# A nanobody on the helical face of a VapC toxin

The surface this nanobody covers is built from helices and adjoining loops, with nonpolar side chains lying among charged ones. It belongs to a bacterial VapC family toxin from a type II toxin–antitoxin system.

Target sequence: MEAILDTCTLIWLCCEPKNLSLKATETIDSVENSLSVSHVSIWEMALKQRSGKMVFPKPLRRWIFEQRAIWRFEWIPISLDHILRTTELPDHHNDPFDRLLIAQALKENIPIITPDVYIRQYPVETIW

Starting nanobody: QVQLVESGGGSVQAGGSLRLSCAASGVTGTIVKMGWFRQAPGKQREFVAAIVSSNGYAYYADSVKGRFTITRDNAKNTMYLQMDSLKPEDTAVYYCNARILLDEDNPEDYWGQGTQVTVSS

Folding the sequences together gives this model.
């Protein structure tokens, strides 16, 4: 199956993997699964690095491509349809990054690997 | 040509220990992660343990956590799995896996031929 990592899961996988649930870890390491990371999550990480809220061991550009090689994930770019779908979501979650991620997952019909209980209120499958 | 060669398999009684080794040769890229998978008769291949090359992070399937330990010697491209407190349910063919980055965007998975581990009651 295909699954999308939310930003928190991506950060934990790359920096603090002990925080992942056992089900998330097993899903990430299944030889039969493919993982996807949205460009939204990379944008959020770049903003956190710029604001000083997050530090990576090396420049984000090099570090993120190394992580892609380790965990073998594919990119999901942001489309106009993804953006427009955010305006149609119920108001369960106010974070614009998470709203865009939910919109992408619904459009692509892909579950999200996430600990976030607010994401579970949407008609998207979640794994944790 | 990349080759992964497992060794250290065998038979042991329940509660015993074994240590598996996996040696990688012919590697022209960068090994980014190595791991162990196992397959019991009639079952699908399942994850056992892995270790990330860049930071040494090791992680385990729930069924083996606390009993198995994965380590790696980066200089020799060799990975080890110490298996303690073995149970009959651990009986399987154990496969070495290496994820190797040959160019900047395309990691590939390589597999060994497997080594048999048999744990008797």
């Amino acid at each position: 199956m295909e699954a999308i990592l939310d930003t928190c899961t991506l950060i934990w996988l790359c920096c603090e993997p002990k925080n992942l649930s056992l089900k998330a870890t097993e899903t990430i390491d299944s030889v039969e699964n493919s993982l996807s990371v949205s460009h939204v999550s990379i944008w959020e990480m770049a903003l956190k690095q710029r604001s000083g809220k997050m530090v990576f061991p090396k420049p984000l550009r090099r570090w993120i491509f190394e992580q892609r090689a380790i965990w073998r994930f594919e990119w999901i770019p942001i489309s106009l349809d993804h953006i427009l779908r955010t305006t149609e979501l119920p108001d369960h979650h106010n974070d614009p990054f998470d709203r865009l991620l939910i919109a992408q997952a619904l459009k692509e019909n892909i579950p999200i690997i996430t600990p976030d209980v607010y994401i579970r209120q949407y008609p998207v499958e979640t794994i944790w | 040509q990349v080759q992964l060669v497992e060794s250290g398999g065998g038979s042991v009684q329940a509660g015993g220990s074994l240590r598996l080794s996996c040696a990688a040769s012919g590697v022209t890229g960068t090994i980014v992660k190595m791991g162990w998978f196992r397959q019991a008769p009639g079952k699908q291949r399942e994850f056992v343990a892995a270790i990330v090359s860049s930071n040494g992070y090791a992680y385990y399937a729930d069924s083996v956590k606390g009993r198995f330990t994965i380590t790696r010697d980066n200089a020799k491209n060799t990975m080890y799995l110490q298996m303690d407190s073995l149970k009959p349910e651990d009986t399987a063919v154990y496969y070495c896996n290496a994820r190797i980055l040959l160019d900047e965007d395309n990691p590939e998975d390589y597999w060994g031929q497997g080594t048999q581990v048999t744990v008797s009651s």

Numbering runs sequentially along each chain, without an antibody numbering scheme, and replacements are always in the binder. All structures and outcomes here are computed predictions, untested by experiment.

## Around target Arg72 and Trp71

Following Asp105Ser and Asp109Ser in CDR3, the first candidate shows impaired predicted binding. In the starting design, the Asp105 backbone hydrogen-bonds to target Arg68, and Asp109 forms a salt bridge with target Arg72. The variant has no reliable pose. Lost negative charge is a plausible cause, though neither replacement is tested alone.

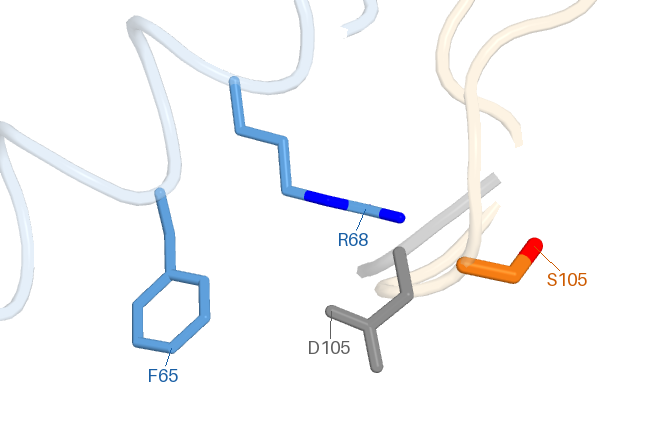
Asp105Ser is overlaid on the earlier pose near target Phe65 and Arg68, with the old side chain gray, the new one orange and target residues blue. These views use one predicted model apiece and draw its polar contacts as dashes; the text goes by what most predictions agree on, which may be fewer bonds.

The predicted effect of Asn55Thr and Tyr57Phe in CDR2 is positive. Position 55 makes no stable contact in either form, and both rings at 57 rest against target Pro17, so the contacts leave the gain unexplained. This candidate becomes the best design so far.

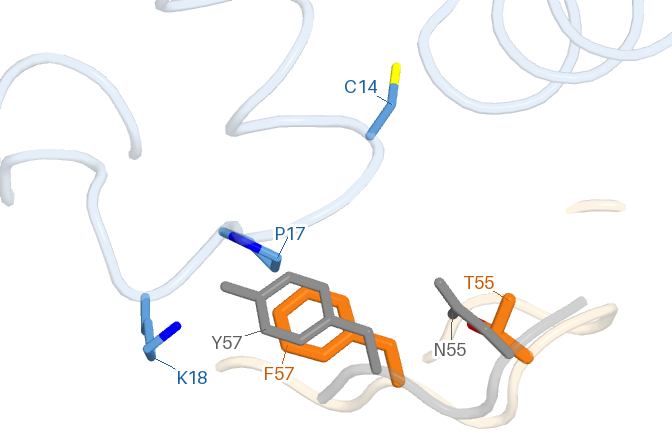
Asn55Thr and Tyr57Phe are shown with target Cys14, Pro17 and Lys18.

Val32Pro in CDR1 with Arg99His in CDR3 probably makes a much worse binder. Val32 lies against target Ala69 and Ile70, while Arg99 hydrogen-bonds to the Ile70 backbone and touches target Arg72. No dependable pose remains. Proline may distort the loop, and histidine lacks arginine's reach.

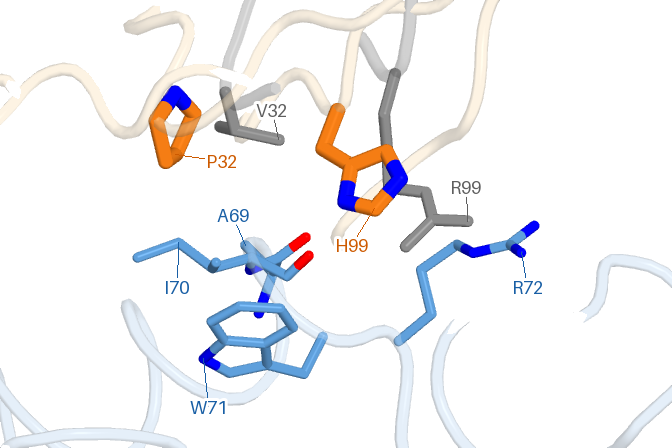
Val32Pro and Arg99His are shown with target Ala69, Ile70, Trp71 and Arg72.

The Arg99Lys variant is predicted to bind far worse. Lysine keeps the positive charge, yet the complex cannot be placed with confidence. Arginine's flat, hydrogen-bonding guanidinium group appears to matter here, despite the like charge of target Arg72 nearby.

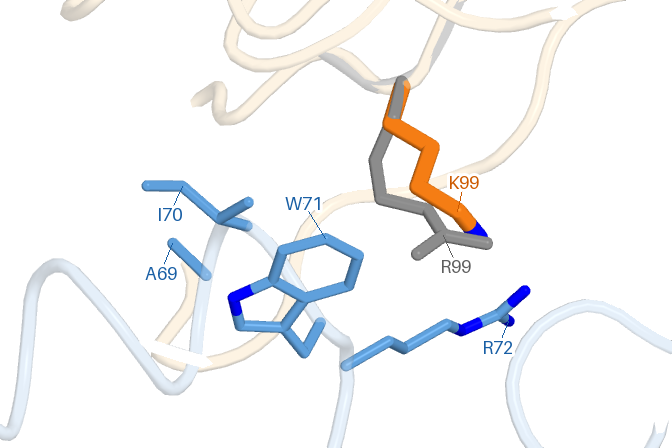
Arg99Lys is overlaid on the earlier pose beside target Ala69, Ile70, Trp71 and Arg72.

Following Tyr59Ala in CDR2 and Asp105Ala, predicted binding is severely impaired. Tyr59 hydrogen-bonds to target Asp29 and lies against it and Trp71, which a methyl group could hardly do. With Asp105 also replaced and the pose uncertain, the loss cannot be apportioned.

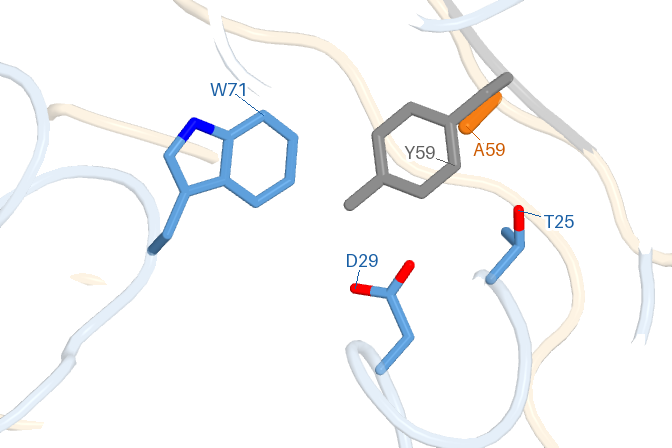
Tyr59Ala is overlaid on the earlier pose near target Thr25, Asp29 and Trp71.

The effect of Pro107Asp in CDR3 on computed binding is positive. Proline touches target Ala69 and Arg72; aspartate keeps the Ala69 contact and forms a salt bridge with Arg72, a likely source of the gain. The pose also shifts. Binder Lys33 trades its salt bridge with target Asp29 for the Ile70 backbone, Phe57 reaches target Trp71, and framework Phe37 and Phe47 leave target Val31 and Asp29, respectively. This is now the best design so far.

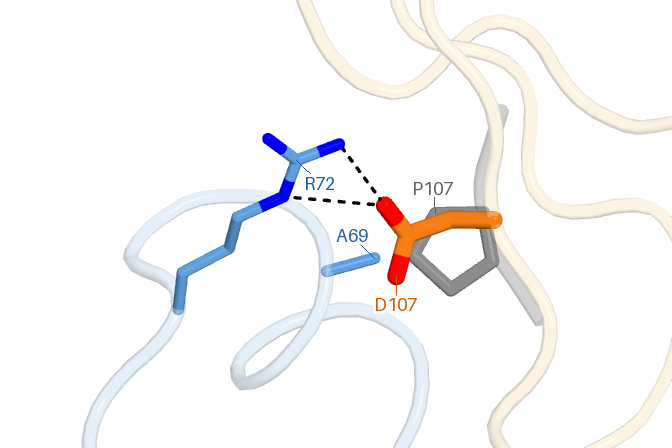
Pro107Asp is shown with target Ala69 and Arg72, the old binder overlaid on the new pose.

## The CDR2 aromatics and the CDR3 acids

Ser54Tyr with Phe57Tyr, both in CDR2, probably makes a better binder. Ser54 only grazes the target, whereas tyrosine spreads over target Pro57, Lys58 and Trp63. Binder Tyr57 keeps its hold on target Pro17 and Trp71 and adds a hydrogen bond to Asp29. Either replacement could account for the gain, and both enter the best design so far.

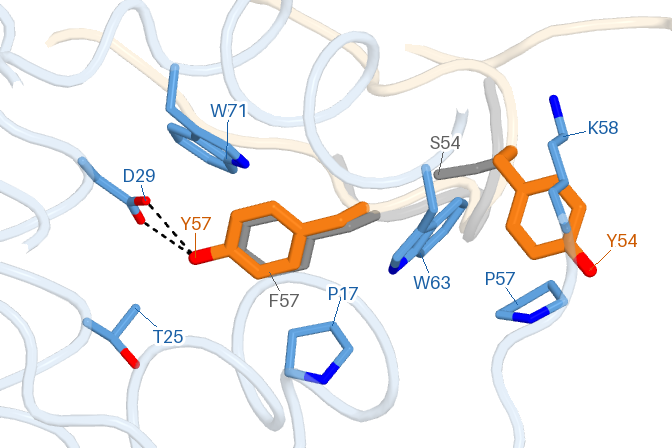
Ser54Tyr and Phe57Tyr are shown with target Pro17, Asp29, Pro57, Lys58, Trp63 and Trp71.

The candidate carrying Thr55Lys and Asp105Val is expected to bind much worse. Lys55 gains a salt bridge with target Glu16 and a hydrogen bond to the Cys15 backbone. However, Asp105 by now pairs with target Arg68, and valine keeps only the neighboring Phe65 contact. Binder Tyr57 also loses target Asp29, so the new bonds seem to cost established ones.

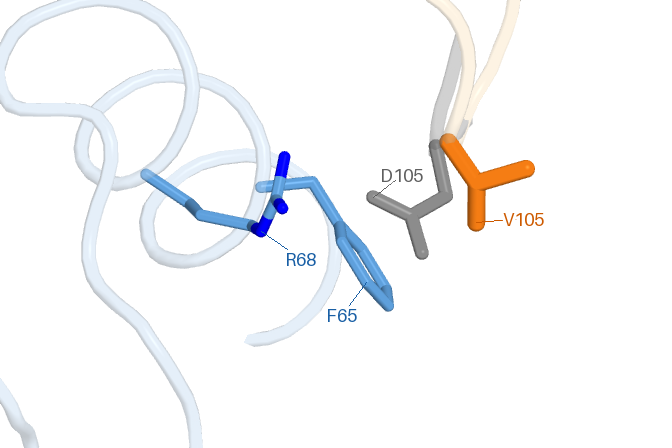
Asp105Val is shown with target Phe65 and Arg68.

Following Tyr59Trp and Asp105Tyr, the complex shows impaired predicted binding. Tryptophan covers target Asp29 and Trp71 as tyrosine does. Tyr105 retains target Phe65 but cannot form the Arg68 salt bridge, and binder Lys33, Tyr54 and Tyr57 each lose some packing. Larger rings bring no evident compensation.

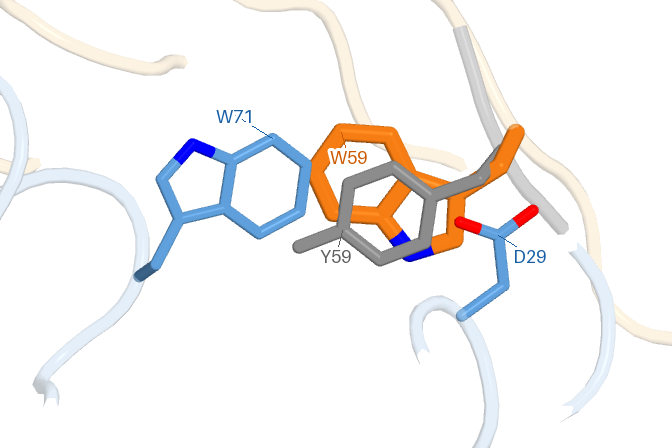
Tyr59Trp is shown with target Asp29 and Trp71.

The modelled effect of Thr30Ile in CDR1 and Asp107Thr is negative. Isoleucine lacks the hydroxyl of Thr30 and loses the hydrogen bond to target Arg62. Thr107 still touches target Ala69 but gives up the Arg72 salt bridge. Either polar loss could be responsible.

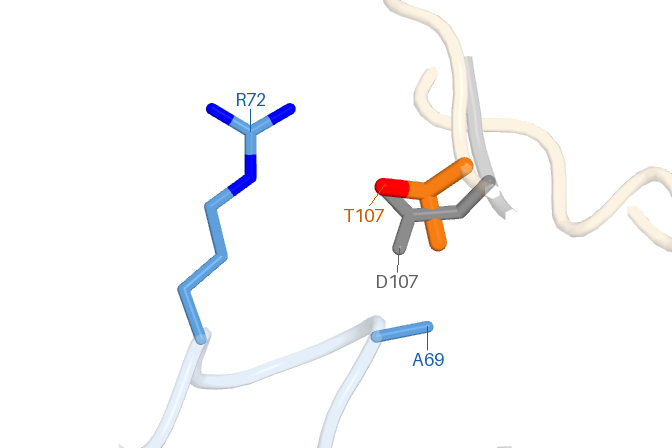
Asp107Thr is shown with target Ala69 and Arg72.

Glu104Pro in CDR3 probably makes a worse binder. Glutamate pairs with target Arg61 and lies against Phe65, while proline keeps only the latter. Binder Asp105 also loses its bridge to target Arg68, suggesting that proline disturbs the loop as well as removing a charge.

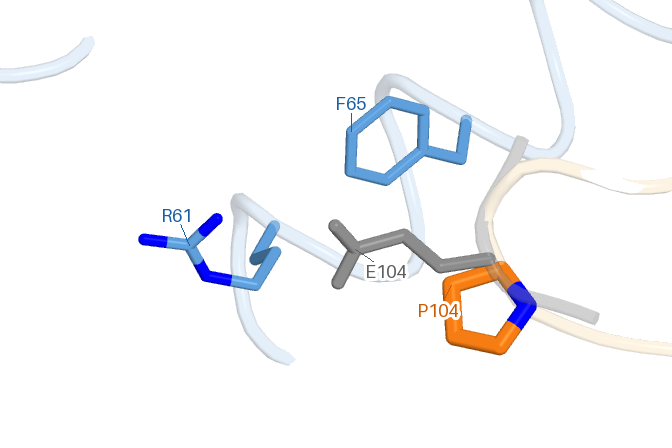
Glu104Pro is shown with target Arg61 and Phe65.

## Target Asp29 and the backbone near Ile70

The variant with Tyr57Arg and Arg99Tyr is predicted to bind far worse, and its pose is unreliable. The parent's Tyr57 spans target Pro17, Asp29 and Trp71, and Arg99 hydrogen-bonds to the target backbone at Ala69 and Ile70. Both sites change chemistry, although the lysine result suggests that losing Arg99 could suffice.

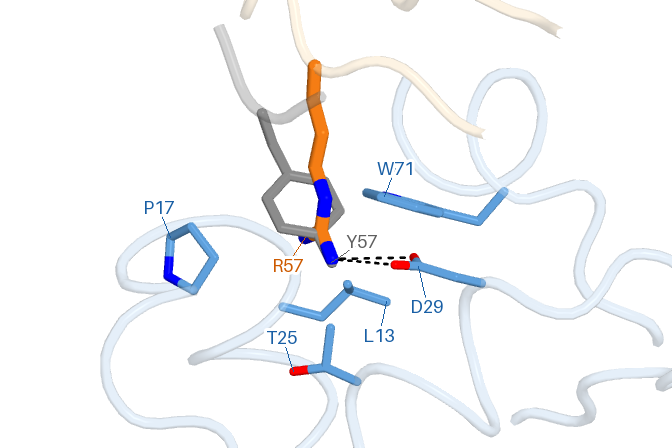
Tyr57Arg is shown with target Pro17, Thr25, Asp29 and Trp71.

Following Tyr59Gly, computed binding is impaired. Glycine abandons the contacts with target Asp29 and Trp71. Binder Val52 now touches Trp71, but apparently cannot make up for the missing ring.

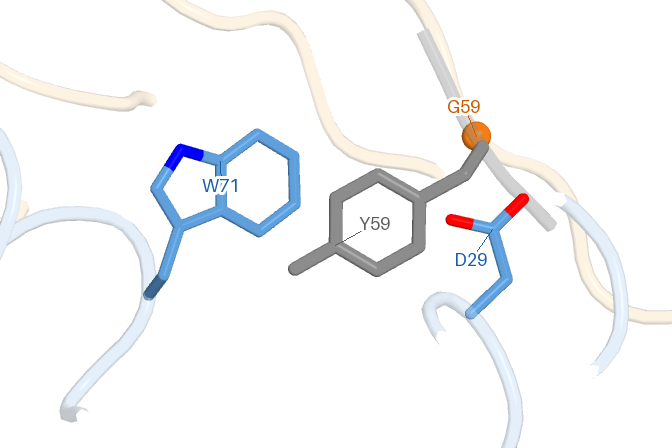
Tyr59Gly is shown with target Asp29 and Trp71.

The predicted effect of Arg99Gln and Asp105Met is strongly negative. Glutamine keeps the hydrogen bond to the backbone of target Ala69 but loses Ile70 and Arg72. Methionine touches target Phe65 without pairing with Arg68. Both replacements remove polar contacts, and their shares cannot be separated.

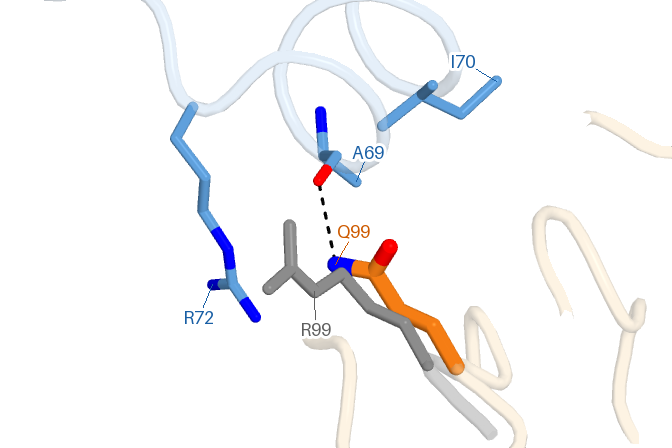
Arg99Gln is shown with target Ala69, Ile70 and Arg72.

Thr30Ser with Tyr57Phe probably makes a worse binder. Serine merely brushes target Arg62, losing the hydrogen bond. Phe57 contacts target Pro17, Thr25 and Trp71 but has no hydroxyl for Asp29. Phenylalanine was part of an earlier predicted gain, so its value may depend on the pose or the accompanying replacement.

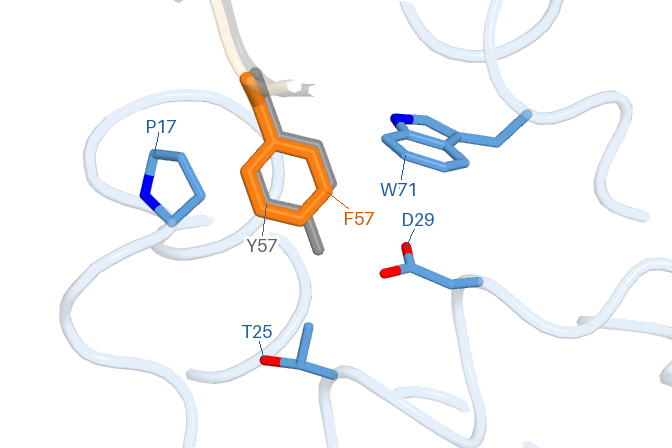
Tyr57Phe is shown with target Pro17, Thr25, Asp29 and Trp71.

The candidate with Lys33Asn in CDR1 and Tyr54Gln is expected to bind about as well as the best design so far, which stays in place. Asparagine preserves both the packing on target Ile70 and the hydrogen bond to its backbone. Glutamine gives up tyrosine's close contact with target Pro57, Lys58 and Trp63. That patch may contribute little, unless Asn33 offsets the loss.

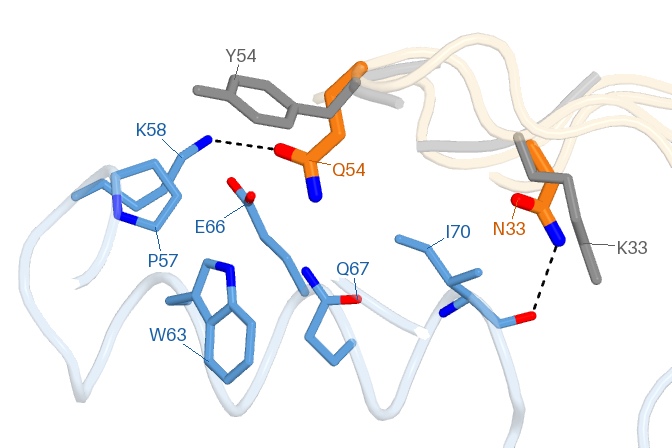
Lys33Asn and Tyr54Gln are shown with target Pro57, Lys58, Trp63 and Ile70.

Following Thr55Ser and Asp109Ser, predicted binding is impaired. Thr55 has only a glancing contact with target Cys14 to lose, whereas Ser109 forfeits the salt bridge to target Arg72, the likelier cause. Binder Arg99 also loses its hydrogen bond to target Ile70.

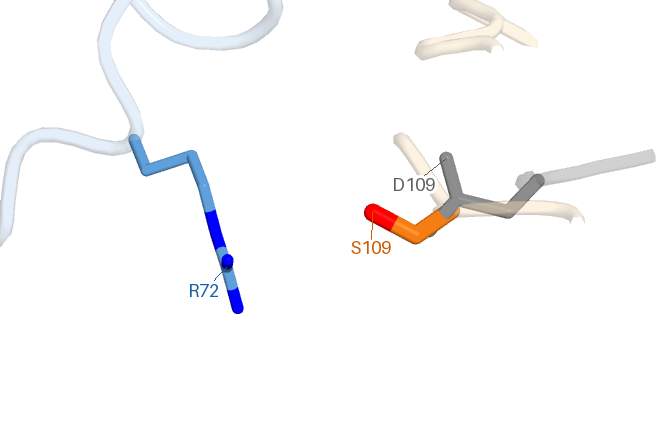
Asp109Ser is shown with target Arg72.

The effect of Leu101Asn in CDR3 on modelled binding is negative. Both side chains touch target Glu66, but the variant loses the Arg99 hydrogen bond to target Ile70 and the Asp107 bridge to target Arg72. Leucine may help hold the loop in position for its neighbors.

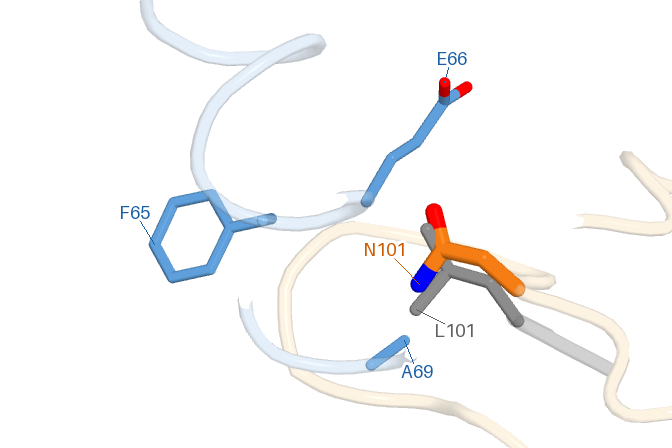
Leu101Asn is shown with target Phe65, Glu66 and Ala69.

## The whole interface

The best design overall is the candidate that introduces Ser54Tyr and restores Tyr57. It differs from the start by Ser54Tyr, Asn55Thr and Pro107Asp, and is predicted to bind far better, with a confidently modelled interface.

Final nanobody: QVQLVESGGGSVQAGGSLRLSCAASGVTGTIVKMGWFRQAPGKQREFVAAIVSYTGYAYYADSVKGRFTITRDNAKNTMYLQMDSLKPEDTAVYYCNARILLDEDNDEDYWGQGTQVTVSS

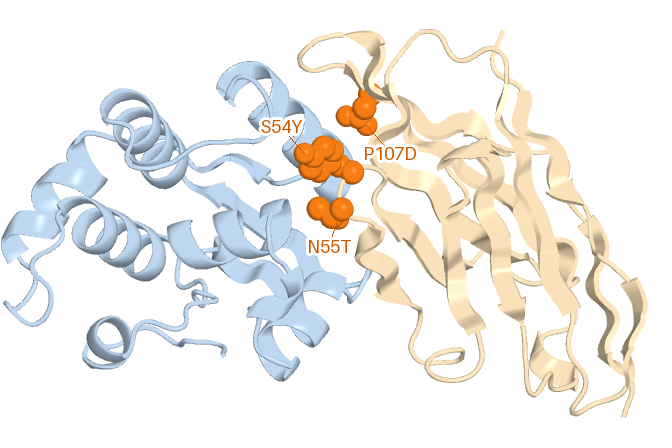
The final complex is shown with the target pale blue, the binder pale orange and side chains that differ from the start as orange spheres.

The predictions favor a binder whose CDR3 meets the target's arginines with acids: Glu104 for Arg61, Asp105 for Arg68, and Asp107 and Asp109 for Arg72. The evidence is most direct at 104 and 107, since 105 and 109 change only alongside other positions. Within that loop, they favor Arg99 against the target backbone at Ala69 and Ile70, with nonpolar Leu101 nearby.

In CDR2, the predictions favor aromatic rings at 57 and 59 over target Asp29 and Trp71, probably with the Tyr57 hydroxyl in the final pose. In CDR1, Thr30 for target Arg62 and Val32 for target Ala69 and Ile70 seem worth keeping, while positions 33 and 54 tolerate a joint change to amides. The changes to avoid, by these predictions, are replacing Arg99 even with lysine, neutralizing the CDR3 acids, putting proline at 104 and stripping the ring from 59.